# Mutating a nanobody against a HicA toxin

The target is a HicA-family addiction module toxin from Actinomycetes.

Target sequence: MVSEEPTRSIIKRLKHASFTPTDAKGSHTKWTHRSGVSVTIPDGHRVISPGVVRQVNNAIEQSQRNQ

Starting nanobody, numbered sequentially rather than by an antibody scheme: EVQLVESGGGLVQPGGSLRLSCAASGFTISDYIMSWVRQAPGKGLEWIGRIKIYGITFYNPSLKSLVTISRDNSKNTLYLQMNSLRAEDTATYYCARDRDRGGSGGPGDLGALGYWGQGTTVTVSS

Nothing here is measured in a laboratory; all structures and binding outcomes are computed predictions.

## K52D and G105D

The binder's Lys52, in CDR2, forms salt bridges with target Asp23 and Asp43 and hydrogen bonds to Thr29 and the His28 backbone. Gly105, in CDR3, grazes target Lys25 and Gly26. Is the nanobody predicted to be a worse binder with aspartate at both positions?

Result: Yes, far worse, and the starting design remains the incumbent. No reliable complex emerges. Reversing the charge at 52 probably turns attraction to the target's aspartates into repulsion, though G105D may contribute.

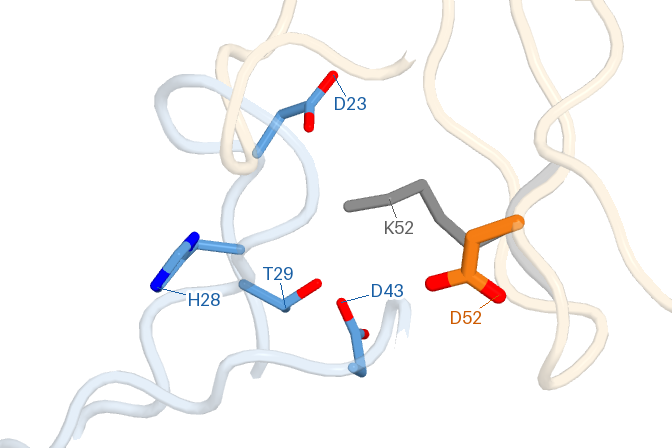
K52D beside target Asp23, His28, Thr29 and Asp43, with the old side chain gray, the new one orange and the target blue. The close-ups each come from a single predicted structure, whose polar contacts are dashed; the text follows the consensus of the predictions, so the two can differ.

## Y54V, F58L and P107N

In CDR2, Tyr54 rests against target Thr7, Arg8 and Ile11, and Phe58 against target Pro21, Thr22 and Asp23. CDR3's Pro107 meets target Asp23 and Ala24. Are these three mutations bad news for predicted binding?

Result: Yes, very bad news. The variant has no dependable placement on the target. Smaller aliphatic side chains may fail to cover what the rings did, but no mutation is isolated.

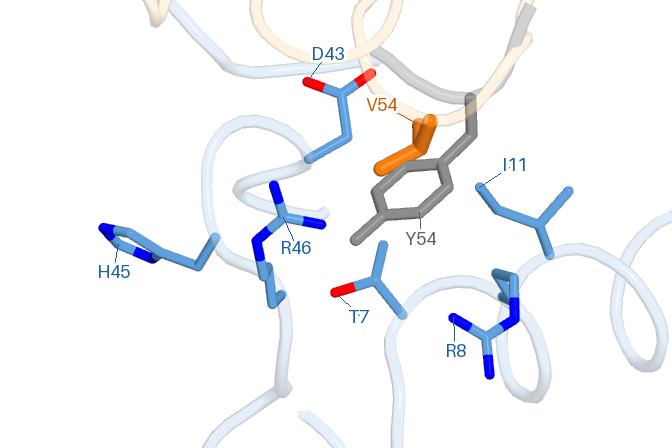
Y54V near target Thr7, Arg8 and Ile11.

## G102L and G106D

In CDR3, Gly102 has no lasting contact and Gly106 only brushes target Lys25. Is predicted binding preserved, improved or reduced when they become leucine and aspartate?

Result: Improved, and both mutations carry forward. The binder's Leu102 hydrogen bonds through its backbone to target Ser27 and lies against Gly44, while binder Asp106 stays peripheral. Leucine probably adds packing and steadies a flexible loop.

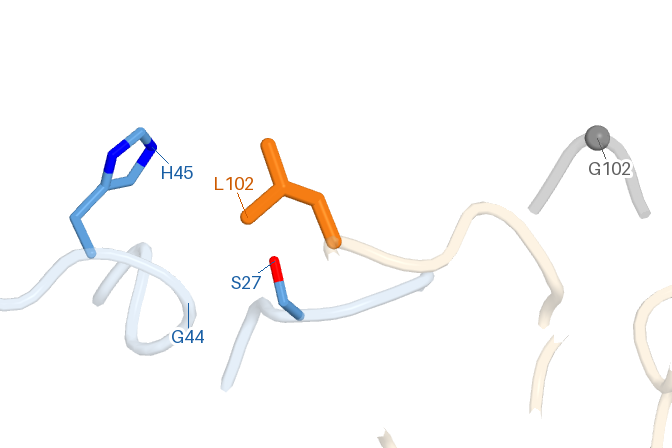
G102L beside target Ser27, Gly44 and His45.

## R50S, R101Y and D106W

CDR2's Arg50 forms a salt bridge with target Asp23 and a hydrogen bond to the Ala24 backbone. CDR3's Arg101 and Asp106 skim target Gly44 and Lys25, respectively. Should we expect these mutations to boost binding?

Result: No, expect a steep decline, with no credible bound structure. Serine is too short and lacks the charge to replace arginine, although the two bulky CDR3 additions could also interfere.

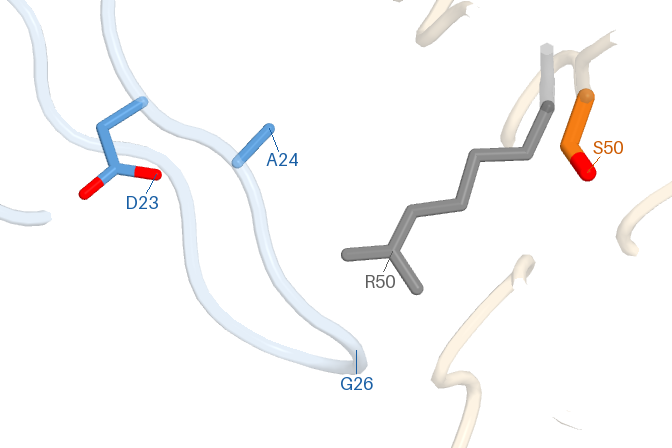
R50S near target Asp23, Ala24 and Gly26.

## I56V and L102D

CDR2's Ile56 sits on a hydrophobic patch of target Ile11, Pro21 and Trp31. Binder Leu102 engages target Ser27 and Gly44. Is modelled binding impaired by valine and aspartate here?

Result: Yes, impaired. The binder's Val56 falls short of target Ile11, and its Asp102 keeps the bonds to target Ser27 but loses Gly44. Reduced nonpolar packing at either site could explain the decline.

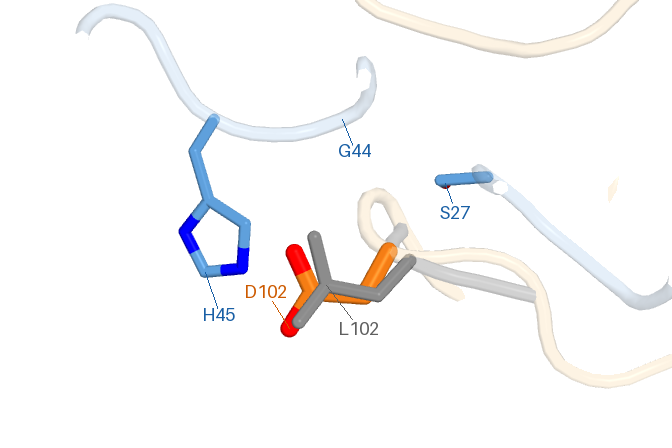
L102D beside target Ser27, Gly44 and His45.

## T57P, D100T and S104N

Thr57 in CDR2 and Asp100 in CDR3 make no persistent contact, while binder Ser104 grazes target Lys25 and Gly26. Is this variant predicted to bind worse than the incumbent?

Result: No, it is predicted to bind better, and all three mutations are kept. The contacts do not explain why: the new residues gain none, and CDR1's Ile33 loses its packing against target Gly26.

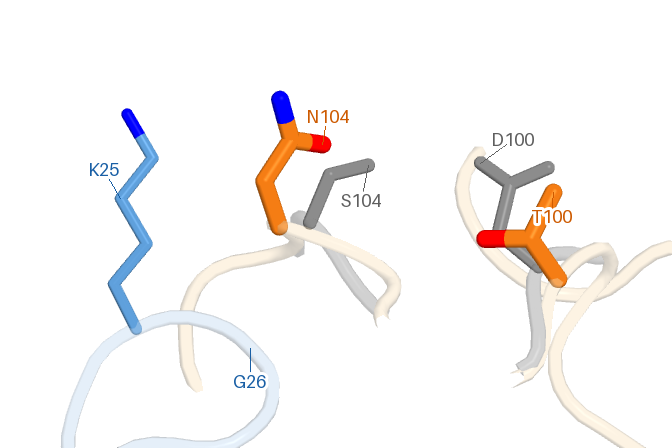
S104N and D100T, shown with target Lys25 and Gly26.

## L102D and D106G

In this incumbent, Leu102 leans on target Gly44, and binder Asp106 lightly touches target Lys25. Is changing them to aspartate and glycine bad news for predicted binding?

Result: Yes, it is. Binder Asp102 bonds through its backbone to target Ser27 but gives up Gly44. The binder's Ile33 regains target Gly26, while its Pro107 loses target Ala24. Both L102D variants decline, suggesting that backbone bonds cannot replace leucine's packing.

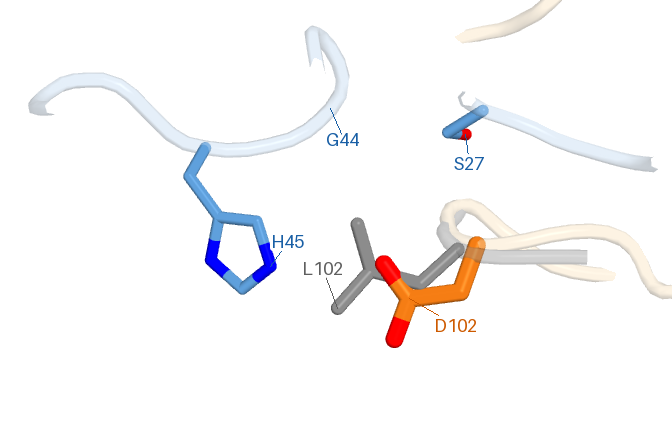
L102D with target Ser27, Gly44 and His45.

## Y54H and F58A

Binder Tyr54 covers the target helix at Thr7, Arg8 and Ile11 and also reaches Asp43. Binder Phe58 lies along the target strand from Pro21 to Asp23. Do histidine and alanine preserve, improve or reduce predicted binding?

Result: They greatly reduce it, leaving no trustworthy pose. Histidine offers a smaller, more polar ring and alanine none, so lost packing is the likely cause.

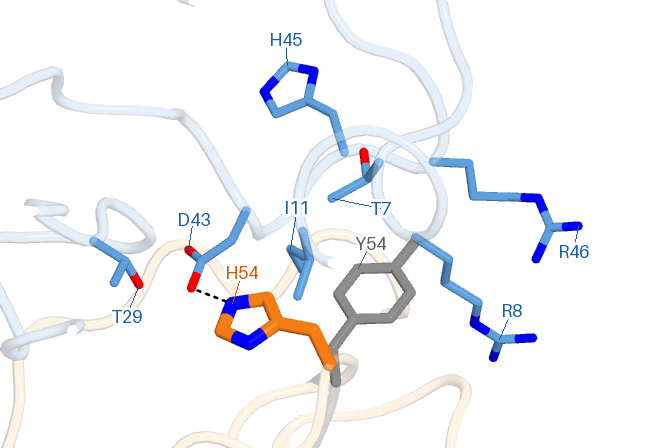
Y54H near target Thr7, Arg8, Ile11 and Asp43.

## N104S and D106G

Binder Asn104 skims target Lys25 and Gly26, and binder Asp106 skims the same lysine. Should we expect restoring the starting serine and glycine to boost binding?

Result: No, expect about the same binding, so the incumbent stays. Both positions remain marginal, while binder Ile33 gains target Gly26 and binder Pro107 loses target Ala24. This suggests that the earlier gains owe more to G102L and to T57P or D100T.

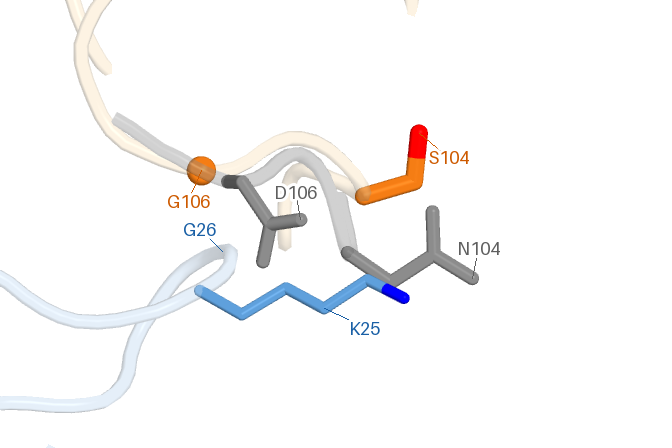
N104S and D106G near target Lys25 and Gly26.

## R50I and K52Q

The binder's Arg50 and Lys52 both pair with target Asp23 and together hydrogen bond to the target backbone at Ala24, Gly26 and His28. Is modelled binding impaired by making both neutral?

Result: Yes, severely, and no convincing complex forms. Glutamine can still donate hydrogen bonds, but neither replacement can form a salt bridge, which points to a need for positive charge here.

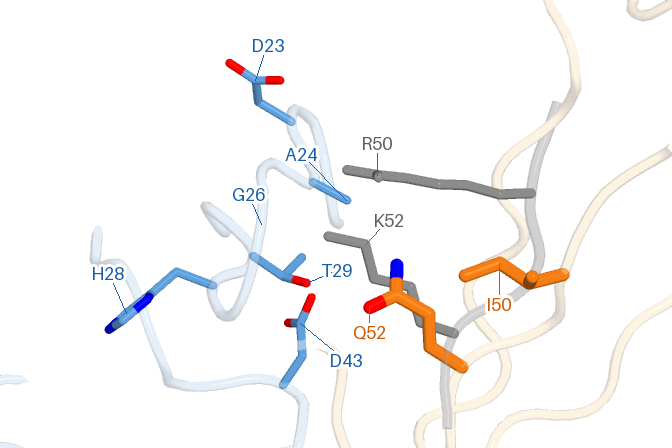
K52Q and R50I near target Asp23, Ala24, Gly26 and His28.

## I56V and N104T

Binder Ile56 now contacts target Pro21 and Trp31, while binder Asn104 brushes target Lys25 and Gly26. Is the nanobody predicted to be a worse binder with valine and threonine?

Result: Yes, far worse. The binder's Val56 keeps target Pro21 but loses Trp31, and its Thr104 remains peripheral. Both valine variants shed a hydrophobic contact, suggesting that valine is too short, though N104T may add to this larger drop.

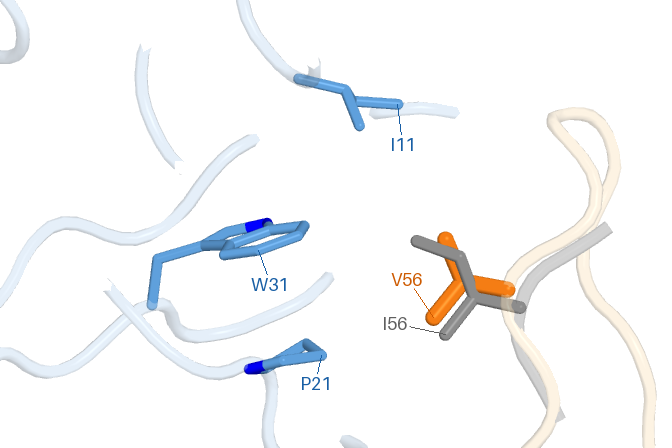
I56V beside target Ile11, Pro21 and Trp31.

## I53L and R101K

CDR2's Ile53 just reaches target Asp43 and Gly44, and CDR3's Arg101 grazes target Ser27 and Gly44. Are these conservative mutations bad news for predicted binding?

Result: No, they are good news, and the variant becomes the incumbent. Binder Leu53 settles against target Gly44, binder Lys101 bonds through its backbone to target Ser27, and binder Ile33 regains target Gly26. With charge and hydrophobicity largely unchanged, a closer fit is the likely reason.

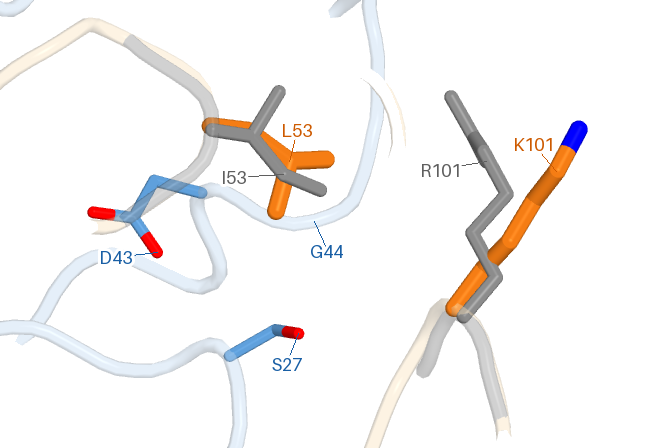
I53L and R101K near target Ser27, Asp43 and Gly44.

## R50Y and D106S

Binder Arg50 holds target Asp23 and the Ala24 backbone, while binder Asp106 hardly meets target Lys25. Is predicted binding preserved, improved or reduced with tyrosine and serine?

Result: Sharply reduced, with no reliable bound arrangement. Every variant lacking the binder's Arg50 fares this way, implicating its salt bridge, although each carries other mutations too.

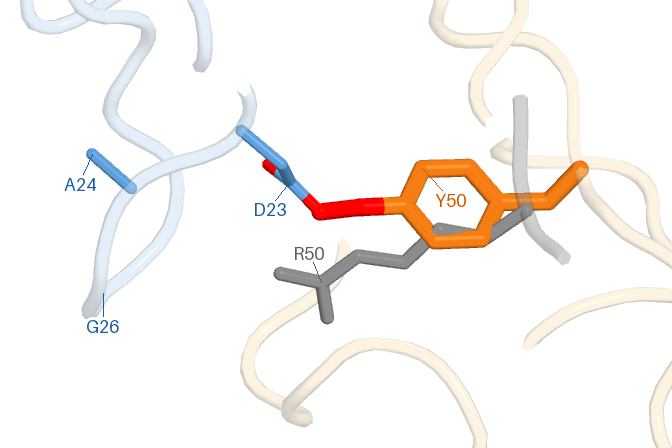
R50Y beside target Asp23, Ala24 and Gly26.

## I33L and I56M

Binder Ile33 rests on target Gly26, and binder Ile56 on target Ile11, Pro21 and Trp31. Should we expect leucine and methionine to boost binding?

Result: No, expect a decline. Binder Leu33 keeps its contact, but binder Met56 loses target Ile11. The binder's Tyr54 also loses a hydrogen bond to the target's His45 backbone, and binder Phe58 loses target Thr29. Flexible methionine may fit poorly and unsettle its neighbors.

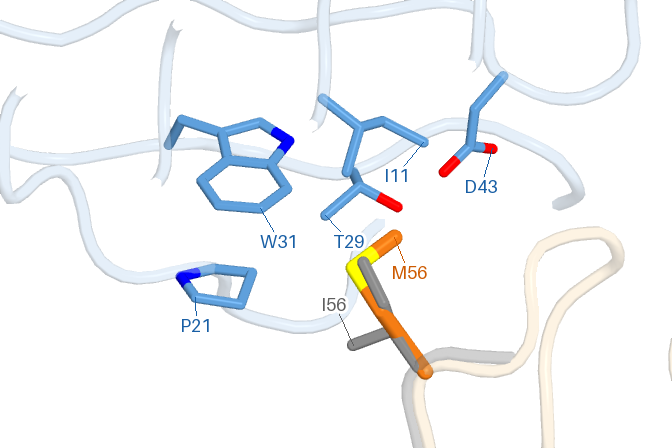
I56M near target Ile11, Pro21, Thr29 and Trp31.

## N104M and D106S

The binder's Asn104 and Asp106 sit at the interface rim, brushing the target's Lys25–Gly26 segment. Is modelled binding impaired by methionine and serine?

Result: No, it is roughly preserved, and the incumbent stays. The contacts remain faint, suggesting that neither the amide at 104 nor the charge at 106 is essential.

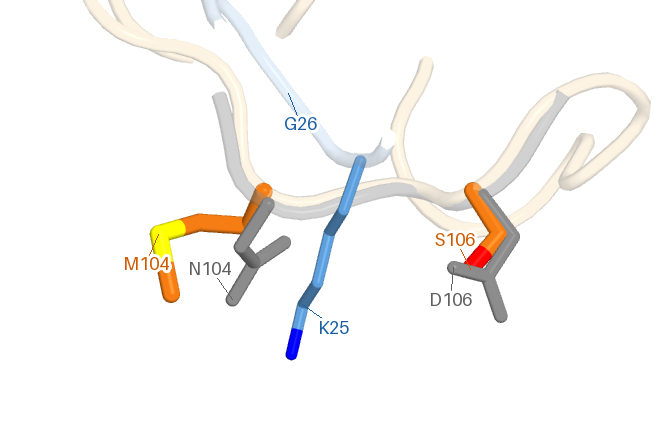
N104M and D106S beside target Lys25 and Gly26.

## N104H and G105R

Binder Asn104 grazes target Lys25 and Gly26, while binder Gly105 shares a backbone-to-backbone hydrogen bond with target Gly26. Do histidine and arginine make a worse predicted binder than the incumbent?

Result: Yes, far worse. The contacts offer no explanation, since the hydrogen bond survives and binder Asp106 gains packing against target Lys25. The loop may need glycine's backbone freedom, or that lysine may repel arginine.

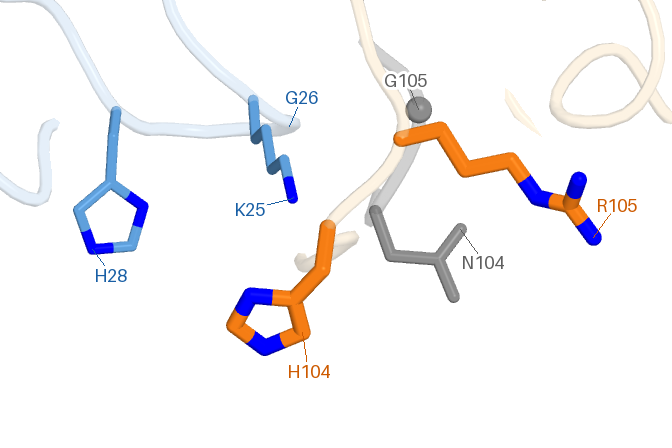
G105R and N104H near target Lys25, Gly26 and His28.

## L53I and D106G

Binder Leu53 lies against target Gly44, and binder Asp106 skims target Lys25. Is returning both to their starting residues bad news for predicted binding?

Result: Yes, bad news. Binder Ile53 still meets target Gly44, but binder Ile33 loses target Gly26. Because D106G is tolerated alongside N104S, the different branching at 53 is the likelier cause.

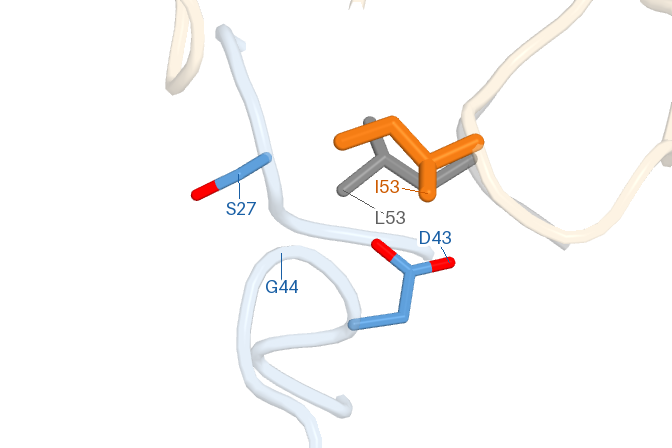
L53I beside target Ser27, Asp43 and Gly44.

## Y54L and F58K

Binder Tyr54 covers the target helix and Asp43 and bonds to the target's His45 backbone. Binder Phe58 spans target Pro21 to Asp23, plus Thr29. Is predicted binding preserved, improved or reduced with leucine and lysine?

Result: Greatly reduced, with no dependable placement. All variants replacing both rings fare similarly, suggesting that broad aromatic surfaces suit this site, without revealing which ring matters more.

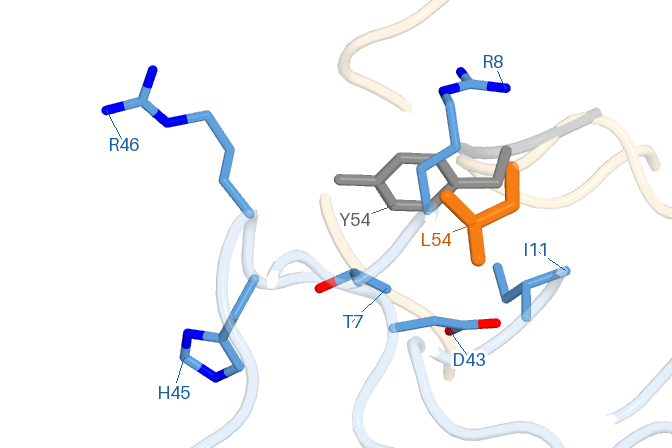
Y54L near target Thr7, Arg8, Ile11, Asp43 and His45.

## L53K and N104L

Binder Leu53 contacts target Gly44, while binder Asn104 lightly touches target Lys25 and Gly26. Should we expect lysine and leucine to boost binding?

Result: No, expect a large decline, without a credible complex. Although target Asp43 is nearby, lysine may be costly to bury where leucine fits. N104L could also contribute.

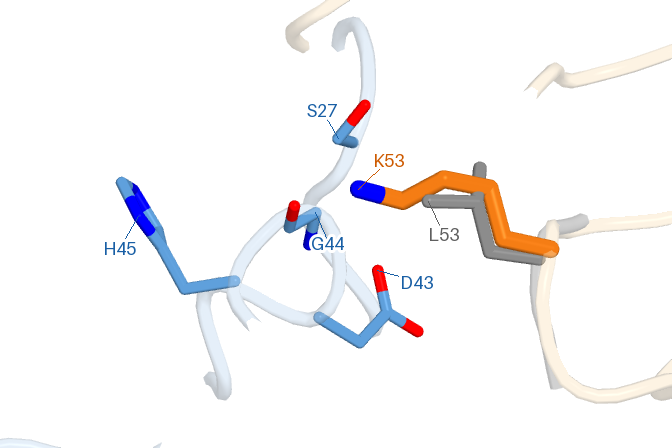
L53K near target Ser27, Asp43, Gly44 and His45.

## What the target wants from a binder

The best design combines I53L, T57P, D100T, R101K, G102L, S104N and G106D, and is predicted to bind far better than the start, with a confidently modelled interface.

Final sequence: EVQLVESGGGLVQPGGSLRLSCAASGFTISDYIMSWVRQAPGKGLEWIGRIKLYGIPFYNPSLKSLVTISRDNSKNTLYLQMNSLRAEDTATYYCARDRTKLGNGDPGDLGALGYWGQGTTVTVSS

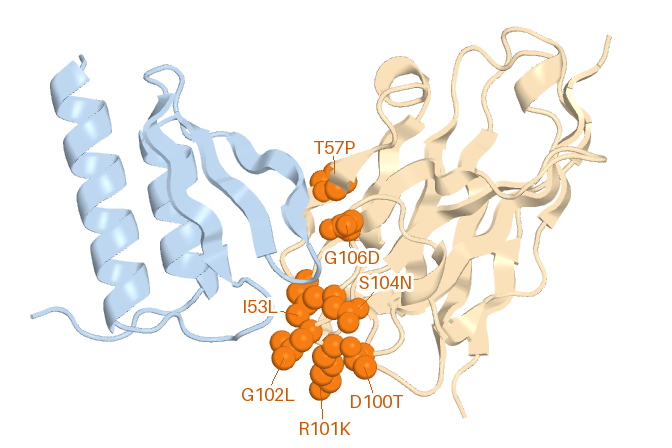
The final complex, with the target pale blue, the binder pale orange and side chains that differ from the start as orange spheres.

The predictions favor a CDR2 that combines charge with close packing. The binder's Arg50 and Lys52 supply positive charge for target Asp23, its aromatic Tyr54 and Phe58 cover the target's helix and strand, and its Ile56 fits against target Ile11, Pro21 and Trp31.

They also favor leucines at binder positions 53 and 102 against target Gly44, with CDR3 backbone bonds from Lys101, Leu102 and Gly105 to the target's Gly26–Ser27 loop. Binder positions 104 and 106 tolerate some variation.

Because the mutations come in groups, each positional preference is an inference. On that basis, the predictions argue against removing the charges at 50 and 52, replacing both rings, using valine or methionine at 56, or introducing lysine at 53, aspartate at 102 or arginine at 105.